# Side chains at the interface of a minibinder and a DUF615 protein

Our target is a bacterial DUF615 domain-containing protein, or possibly one domain of it: MTDTISRSEQKRRLKRIEDTAAELADLTNNDLKVFPGSDEIKREILSIRDLKGGARKRQIKHLAKIMREDSLDAVYDFLQQRKGSQQKIIQLEHEAEHLRDAIINEAMADQERCRQQQRDWEPGWPSPVIEAARRQYPGFDEVGARNAAHQYVRSRNRTYYRELYRIAKAALEQDEIRRRMA

Our starting design is a minibinder of 68 residues: MSEFEKKVDKAIELFEKQGKKLHAKMLALQKKMALKQLAKGSSSESRYLFLHKKLRMSGLIKRAFANQ

Here is the predicted structure of the unmutated complex.
């Protein structure tokens, strides 16, 4: 004799599946290339993409009905890994902004120090922040970071601000992947 | 064969032994997309996008080995 699912449990499962369908509706083309669901589910996700308002809500519920008949363990894990990757990327972006700003703040402080001492300001200032980054992130591009910070502080051209961010982010991401694959 | 690619292939094998066919398919698709990204060359943008794909796969690899 097999157990039947209670009415309350059926309602919770349907809500979970509908929430999942809504999340799937936001998948990108690149996400879909690696999505483990059936071709029917993929086609339905694509049909939702251009819909808005009530039509979109109805099609999400239709997707959820299709999904009820499938084993969804891989779909749940796909979304969990996607969410975890997005969260880590946001964390690394935040850390890269902090590193960029720390380097810029050091550069500005050294420029002011040189001005007060009537010395020419050069990109080779003593930098505890850059020294720590070099030790922590083996791929850190010190020369590029010093030049970008120096050029940004001199010119306030945001091209160098973005370049310094890119250098910081690349080092952080390479280090994260290296630690995960070690 | 790279150490990363060896870990991915082992993780796919582990998912198959665990009866998790869709997980194995998902990781194989992610491997395929990562190799296509790598073949686009060594520009800084291409390396950046490849690192993002490796980051995403790392969670599935850990899942496969944790189930041993």
């Amino acid at each position: 004799m097999t157990d039947t699912i209670s009415r309350s449990e059926q309602k919770r499962r349907l809500k979970r599946i509908e929430d999942t369908a809504a999340e799937l509706a936001d998948l990108t083309n690149n996400d879909l290339k690696v999505f483990p669901g059936s071709d029917e589910i993929k086609r339905e996700i694509l049909s939702i993409r251009d819909l808005k308002g009530g039509a979109r809500k109805r099609q999400i519920k239709h997707l959820a009905k299709i999904m009820r008949e499938d084993s969804l363990d891989a779909v749940y894990d796909f979304l969990q890994q996607r969410k975890g990757s997005q969260q880590k990327i946001i964390q690394l972006e935040h850390e890269a902004e902090h590193l960029r700003d720390a380097i810029i703040n050091e550069a500005m402080a050294d420029q002011e120090r040189c001005r007060q001492q009537q010395r020419d300001w050069e990109p080779g200032w003593p930098s505890p922040v850059i020294e720590a980054a070099r030790r922590q992130y083996p791929g850190f591009d010190e020369v590029g970071a010093r030049n970008a910070a120096h050029q940004y502080v001199r010119s306030r051209n945001r091209t160098y601000y973005r370049e310094l961010y890119r250098i910081a982010k690349a080092a952080l991401e390479q280090d994260e992947i290296r630690r995960r694959m070690a | 064969m790279s150490e990363f690619e060896k870990k991915v292939d082992k993780a796919i094998e582990l998912f198959e032994k665990q009866g998790k066919k869709l997980h194995a398919k998902m990781l194989a698709l992610q491997k395929k997309m990562a190799l296509k990204q790598l073949a686009k060359g060594s520009s800084s943008e291409s390396r950046y996008l490849f690192l993002h794909k490796k980051l995403r796969m790392s969670g599935l690899i850990k899942r496969a080995f944790a189930n041993q």

The site on the target is mostly helical. Val34, Pro36, Ala74 and Phe78 offer a nonpolar surface to the binder's second helix. The third helix meets a more polar stretch, including the target's Asp77, Gln81, Arg82 and Ser85, and also reaches its Ile89, Ile177 and Arg180. The first helix touches Met181, near the target's C-terminus.

Every structure here is modelled, and every effect on binding comes from a calculation rather than an experiment. We compare each candidate with the best design so far, which we call the template.

## Across the second and third helices

We begin with Leu22→Tyr, Leu51→Tyr, Lys54→Asn and Leu60→Phe together, and the candidate is a far poorer predicted binder. In the template, Leu22 rests on the target's Ala74, Leu51 on its Gln174 and Ile177, Lys54 on its Ile177, and Leu60 on its Gln81. Aromatic rings in place of the leucines may be hard to accommodate all at once, but the candidate cannot be placed reliably, and we cannot single out a cause.

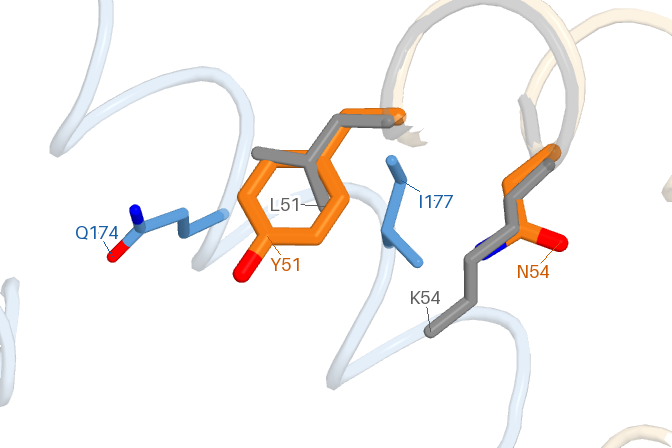
Leu51→Tyr and Lys54→Asn are laid onto the template's pose near target Gln174 and Ile177, with old side chains gray, new ones orange and target residues blue. These views use one predicted model apiece and draw its polar contacts as dashes; the text follows the consensus of the predictions, so the two can differ.

Pair Leu22→Phe with Arg56→Gln, and we expect a much weaker binder. Arg56, on the third helix, forms a salt bridge with the target's Asp31 and lies against its Ser85 and like-charged Arg82. Glutamine would remove both the attraction and the repulsion. With no dependable model of this complex, the contacts leave the loss unexplained.

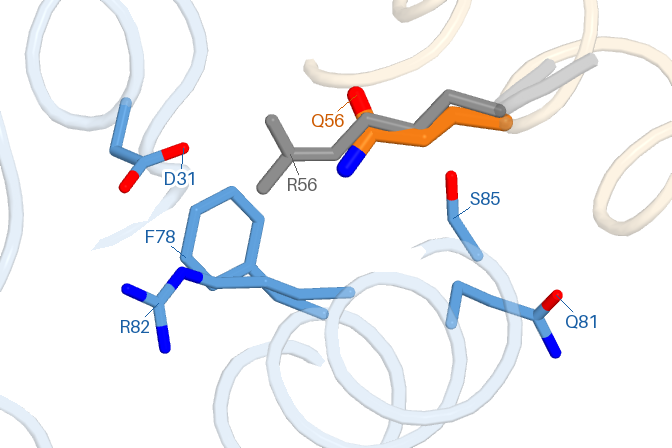
Arg56→Gln is overlaid on the template's pose, among target Asp31, Phe78, Gln81, Arg82 and Ser85.

Met26→Val, on its own, gives a far poorer predicted binder. Methionine extends from the second helix to the target's Pro36 and Phe78, while the valine candidate finds no convincing position. Both residues are nonpolar, so shape probably matters: valine is short, branches close to the backbone and is less comfortable in a helix.

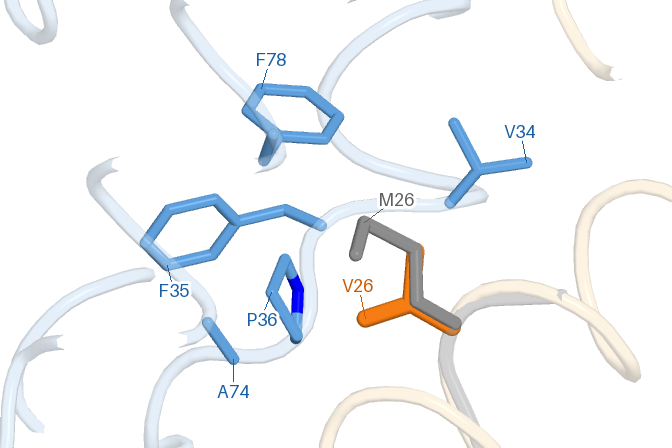
Met26→Val is laid onto the template's pose beside target Val34, Phe35, Pro36, Ala74 and Phe78.

With His52→Phe, the design is expected to be a much weaker binder. This third-helix histidine touches the target's Ile89 and hydrogen-bonds to its Glu173. The new complex is too uncertain to read, but a larger ring with no polar atoms may be ill suited to these partly polar surroundings.

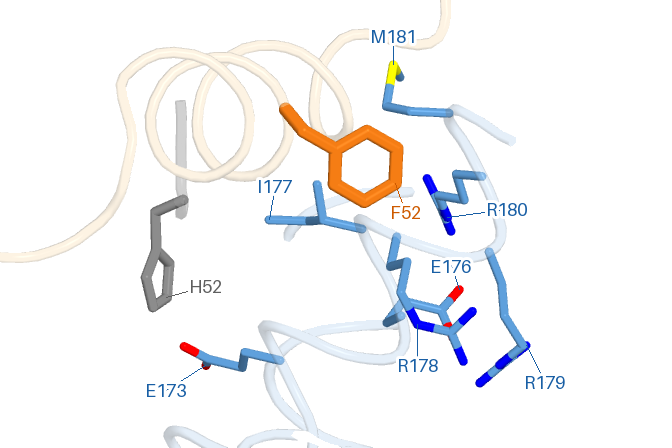
His52→Phe is overlaid on the template's pose, with target Glu173 and Glu176 through Met181.

## Around the target's Val34 and Ala74

Now take Lys53→Leu. This candidate is a far better predicted binder and becomes the template. The lysine, on the third helix, has no lasting contact with the target, and the leucine only grazes target Val34. Elsewhere, binder Phe50 gains the target's Ile177, Leu51 gains its Ile89, and Lys7 hydrogen-bonds to its Ala182 backbone. Binder Leu55 and Ser58 lose their respective holds on Ile177 and Arg180.

So light a touch hardly explains so large a gain. Perhaps a neutral, helix-friendly residue near a nonpolar patch lets the whole helix settle better.

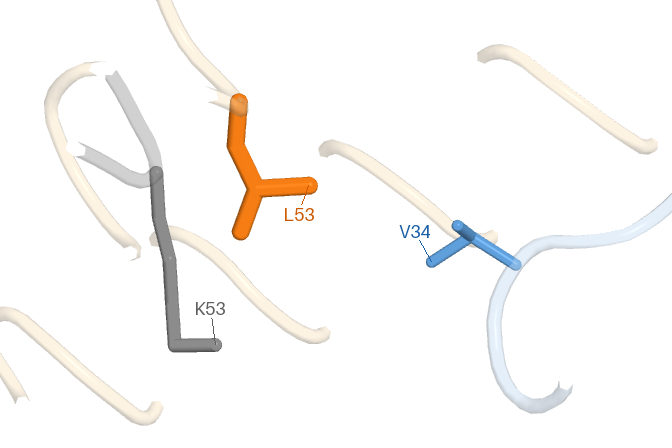
Lys53→Leu is shown beside target Val34.

On this template, His23→Asn, Lys25→Met, Gln30→Pro and Met33→Asn make a far poorer predicted binder. All lie on the second helix, where His23 hydrogen-bonds to target Asp77, and Gln30 and Met33 cover target Val34. The candidate docks differently: Asn23 meets the target's Gln136, Met25 its Pro128 and Val129, and Pro30 its His98, while Asn33 has no regular partner. Proline may disrupt the helix, although we cannot separate its effect from the others.

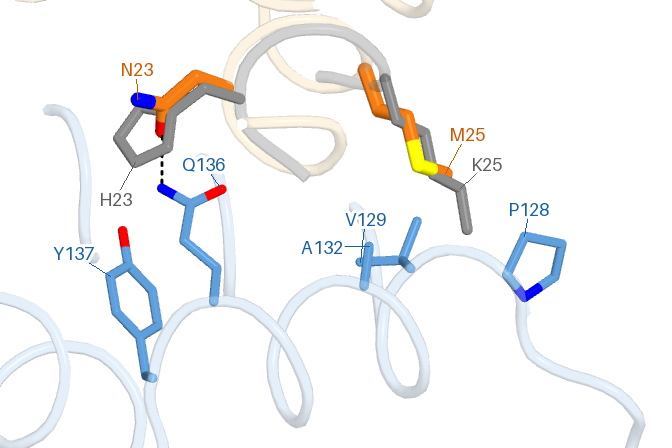
His23→Asn and Lys25→Met are shown with the old binder laid onto the new pose, near target Pro128, Val129, Ala132, Gln136 and Tyr137.

What about Leu22→Phe alone? Predicted binding is about the same, and the template keeps leucine. The ring trades the target's Ala74 for its Asp70 and Ser71, and binder Lys25 settles against target Pro36. Phenylalanine is therefore tolerated here. That casts suspicion on Arg56→Gln in the earlier pair, though the template has changed since then.

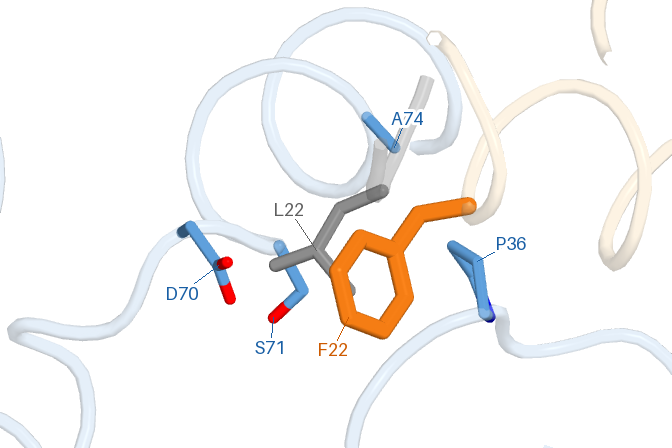
Leu22→Phe appears with target Pro36, Asp70, Ser71 and Ala74.

The candidate carrying Lys7→Tyr, Leu22→Trp, Met26→Phe and Leu60→Ser is expected to be a much weaker binder. The original residues hold, in order, the target's Ala182 backbone, Ala74, the patch around Phe78, and Gln81. No trustworthy arrangement emerges for their replacements. Large rings a turn apart could crowd the second helix, and serine offers Gln81 less surface, but neither idea is tested separately.

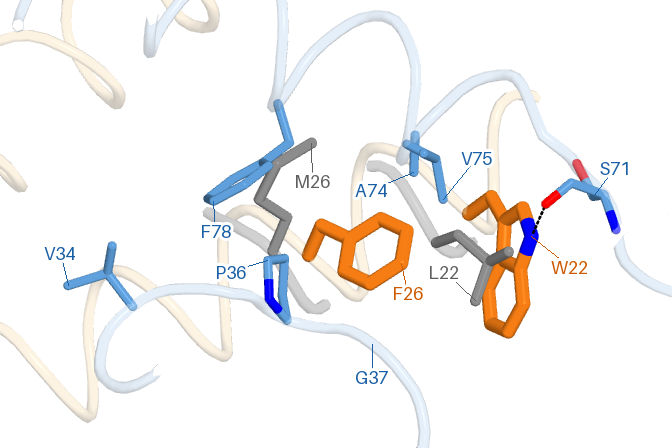
Met26→Phe and Leu22→Trp appear among target Val34, Pro36, Gly37, Ser71, Ala74, Val75 and Phe78.

## From the target's Lys33 to its Arg82 and Arg180

Leu29→Phe with Arg56→Met yields a better predicted binder, and both enter the template. Binder position 29 leans on target Val34 either way. Met56 keeps arginine's contact with the target's Gln81 and Arg82, giving up the salt bridge to its Asp31 and a hydrogen bond to its Ser85. Meanwhile, binder His52 picks up Asp31, and binder Arg47 reaches the target's Ala170 and Glu173.

Methionine plausibly relieves the repulsion from Arg82 while supplying nonpolar packing that glutamine would not. Still, the gain belongs to the pair.

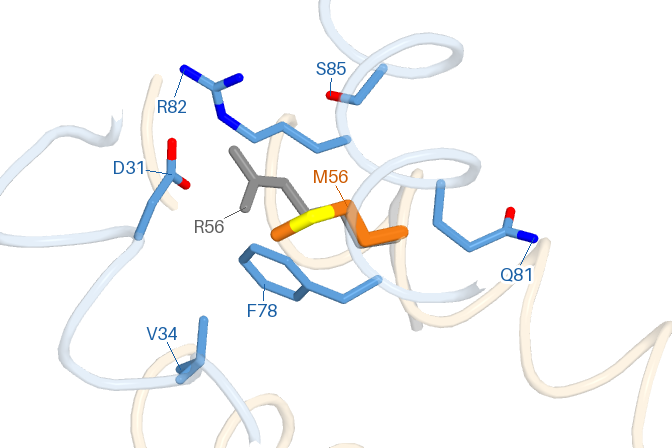
Arg56→Met is shown among target Asp31, Val34, Phe78, Gln81, Arg82 and Ser85.

Next come Phe29→Leu, Met33→Glu, Lys54→Phe and Arg63→Lys. We expect a stronger binder, and carry all of them forward. The restored Leu29 still touches target Val34. So does the binder's Glu33, which also forms a salt bridge with the target's Lys33.

On the third helix, Lys54 hydrogen-bonds to the target backbone at Ile177 and Arg179, whereas Phe54 lies across Ile177, Arg180 and Met181. Lys63 preserves the salt bridge to target Asp77, and binder Leu51 and Leu55 both gain target Ile89. The new charge pair and the added packing may each contribute.

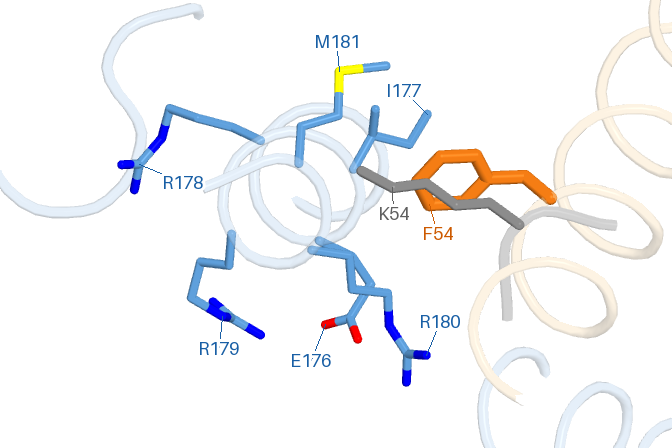
Lys54→Phe is shown against target residues Glu176 through Met181.

Combining Met26→Tyr and Tyr48→Phe gives a poorer predicted binder. The ring at binder position 48 meets target Ile89 with or without its hydroxyl. Tyr26 keeps the target's Pro36 and Phe78 and adds its Val34 and Phe35, but leaves Ala74. A rigid ring may follow this surface less well than flexible methionine, though the other replacement could share the blame.

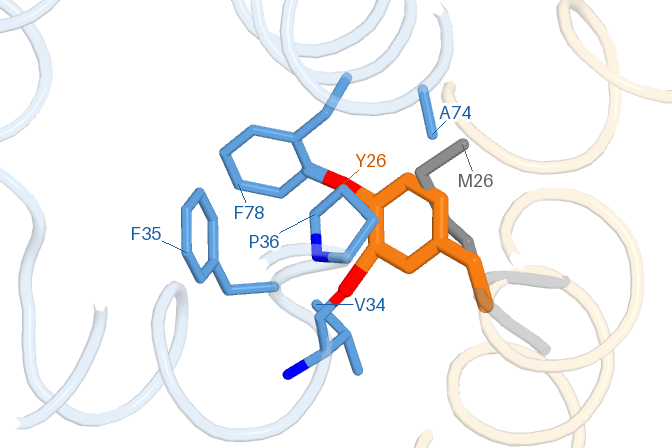
Met26→Tyr appears beside target Val34, Phe35, Pro36, Ala74 and Phe78.

## The target's Asn30 and C-terminal helix

Leu49→Ile leaves us with a comparable predicted binder, so the template stands. Leucine, on the third helix, rests against target Asn30, which isoleucine only brushes. This contact with a polar side chain seems to contribute little.

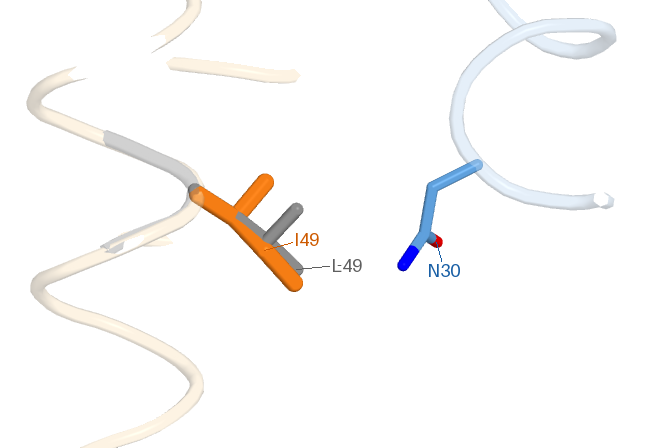
Leu49→Ile is shown next to target Asn30.

After Phe54→Val, we expect neither a stronger nor a weaker binder, and phenylalanine stays. Valine retains the target's Arg180 but loses its Ile177 and Met181. Binder Phe50 now contacts both, and binder Met1 also reaches Met181, so other residues may be compensating. This cautions us against crediting the earlier gain to the Phe54 ring.

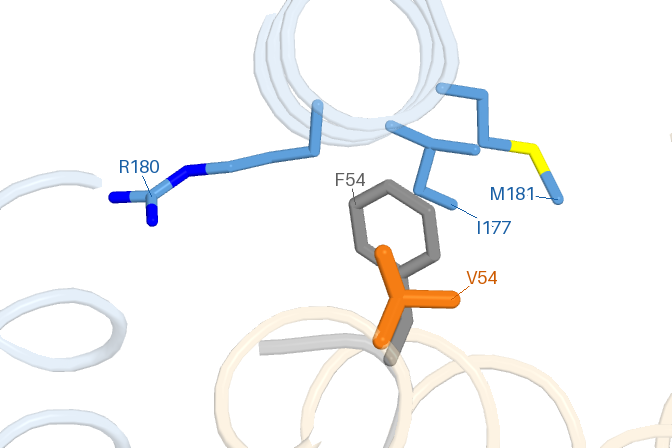
Phe54→Val appears with target Ile177, Arg180 and Met181.

Phe4→Ile and Tyr48→Gly together make no clear difference to predicted binding, and neither is kept. On the first helix, isoleucine only skims target Met181, where phenylalanine sits firmly. Glycine gives up tyrosine's contact with target Ile89. Both rings appear dispensable, perhaps because binder Phe54 also covers Met181, and binder Leu51 and Leu55 cover Ile89.

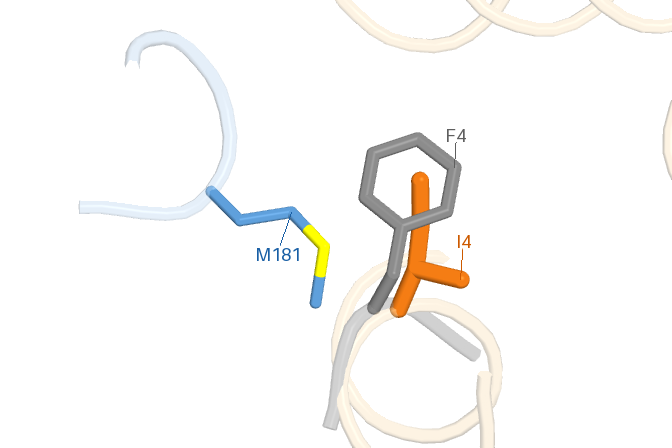
Phe4→Ile is shown beside target Met181.

## Along the target from Ala74 to Ile89, and nearby

The Gly59→Ser candidate is an equivalent predicted binder, so we keep the template. Serine turns the third helix's glancing contact with target Gln81 at this position into a fuller one. Elsewhere, binder Glu33 still touches target Lys33 but loses the salt bridge. These changes may offset each other, or both may be minor.

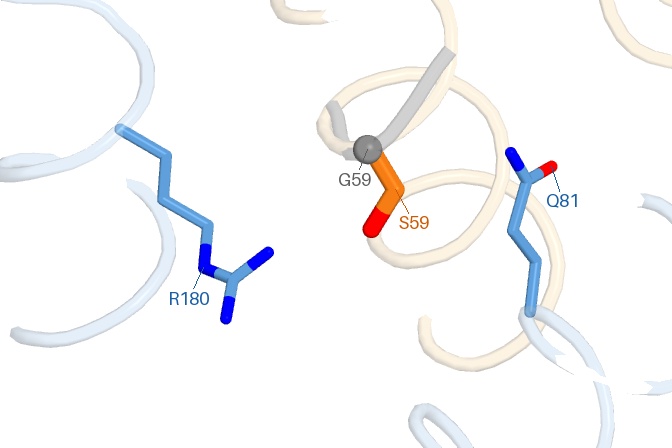
Gly59→Ser appears with target Gln81 and Arg180.

Put Leu49→Ile together with Ser58→Phe, and expected binding stays level, so neither is adopted. Isoleucine again loosens the contact with target Asn30. Phenylalanine lies against target Arg180, which serine scarcely reaches. Aromatic rings often pair well with arginine, yet this candidate shows no net benefit.

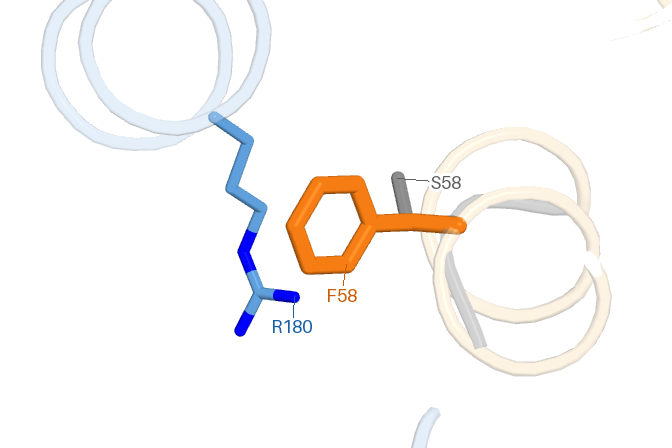
Ser58→Phe is shown next to target Arg180.

His52→Gln is expected to bind about as well as the template, which retains histidine. In this template, His52 sits against the target's Arg82 and hydrogen-bonds with its Ser85. Glutamine makes only faint contact with those residues and with the target's Gln86 and Ile89. Histidine's particular bonds thus seem optional. Polarity or size may explain the contrast with phenylalanine, although that replacement belongs to an earlier template.

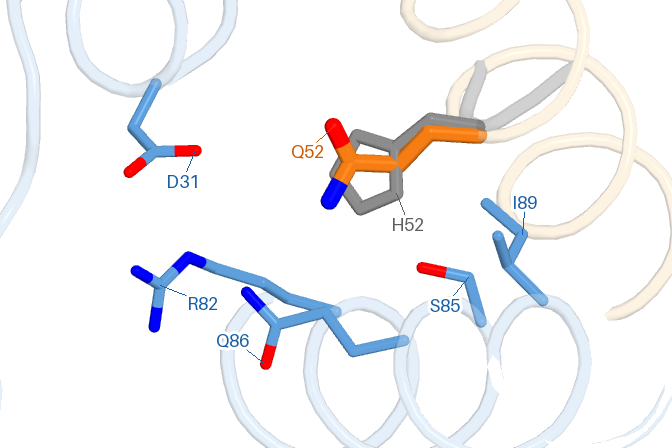
His52→Gln is shown among target Asp31, Arg82, Ser85, Gln86 and Ile89.

With Leu22→Gly, we have a similar predicted binder and no change of template. Leucine's packing against target Ala74 dwindles to a light touch on Ala74 and Pro36. Binder Lys25 may make up for it, meeting the target's Pro36 and hydrogen-bonding to its Gly37 backbone.

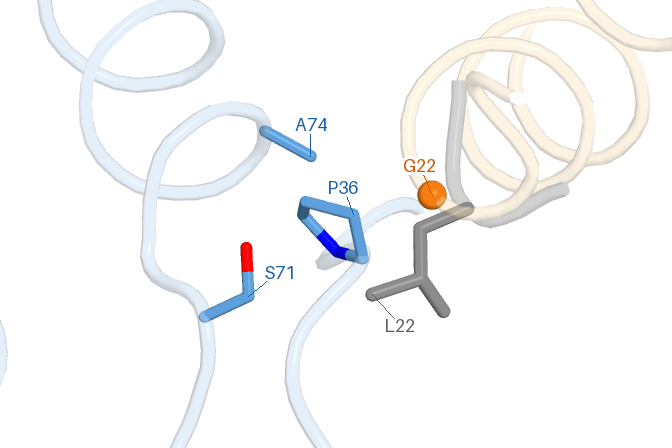
Leu22→Gly appears with target Pro36, Ser71 and Ala74.

## The whole interface

The best design in the series is this one: MSEFEKKVDKAIELFEKQGKKLHAKMLALQKKEALKQLAKGSSSESRYLFLHLFLMMSGLIKKAFANQ

It differs from the start by Met33→Glu, Lys53→Leu, Lys54→Phe, Arg56→Met and Arg63→Lys. It is a far better predicted binder, with a confidently modelled interface in which Leu53 now rests fully against target Val34.

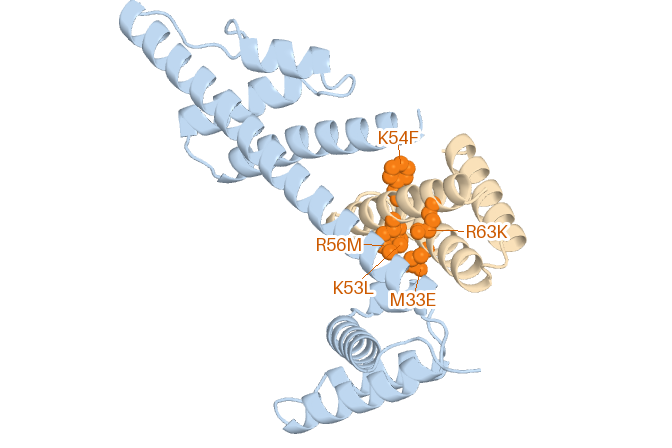
The final complex shows the target in pale blue and the binder in pale orange, with side chains that differ from the start as orange spheres.

So what does this target want? The predictions favor nonpolar side chains around its Val34, Pro36 and Phe78. Leucine at binder position 53 has the clearest support, since its gain comes from a single replacement. Methionine is preferred at 26, where valine alone and aromatic rings in combination all fare worse.

From grouped replacements, and so less certainly, the predictions favor methionine at binder position 56 beside target Arg82, glutamate at 33 opposite target Lys33, and a nonpolar residue at 54, where valine serves about as well as phenylalanine. The best model also keeps binder Leu51 and Leu55 on target Ile89, Leu60 on target Gln81, and His23 and a positive residue at 63 on target Asp77, though none of these is tested alone.

Binder positions 4, 22, 48, 49, 58 and 59 allow some latitude. The predictions argue against shortening Met26 to valine and against phenylalanine at 52, where polar histidine or glutamine serves. More tentatively, they disfavor proline within the second helix and several new aromatic rings at once.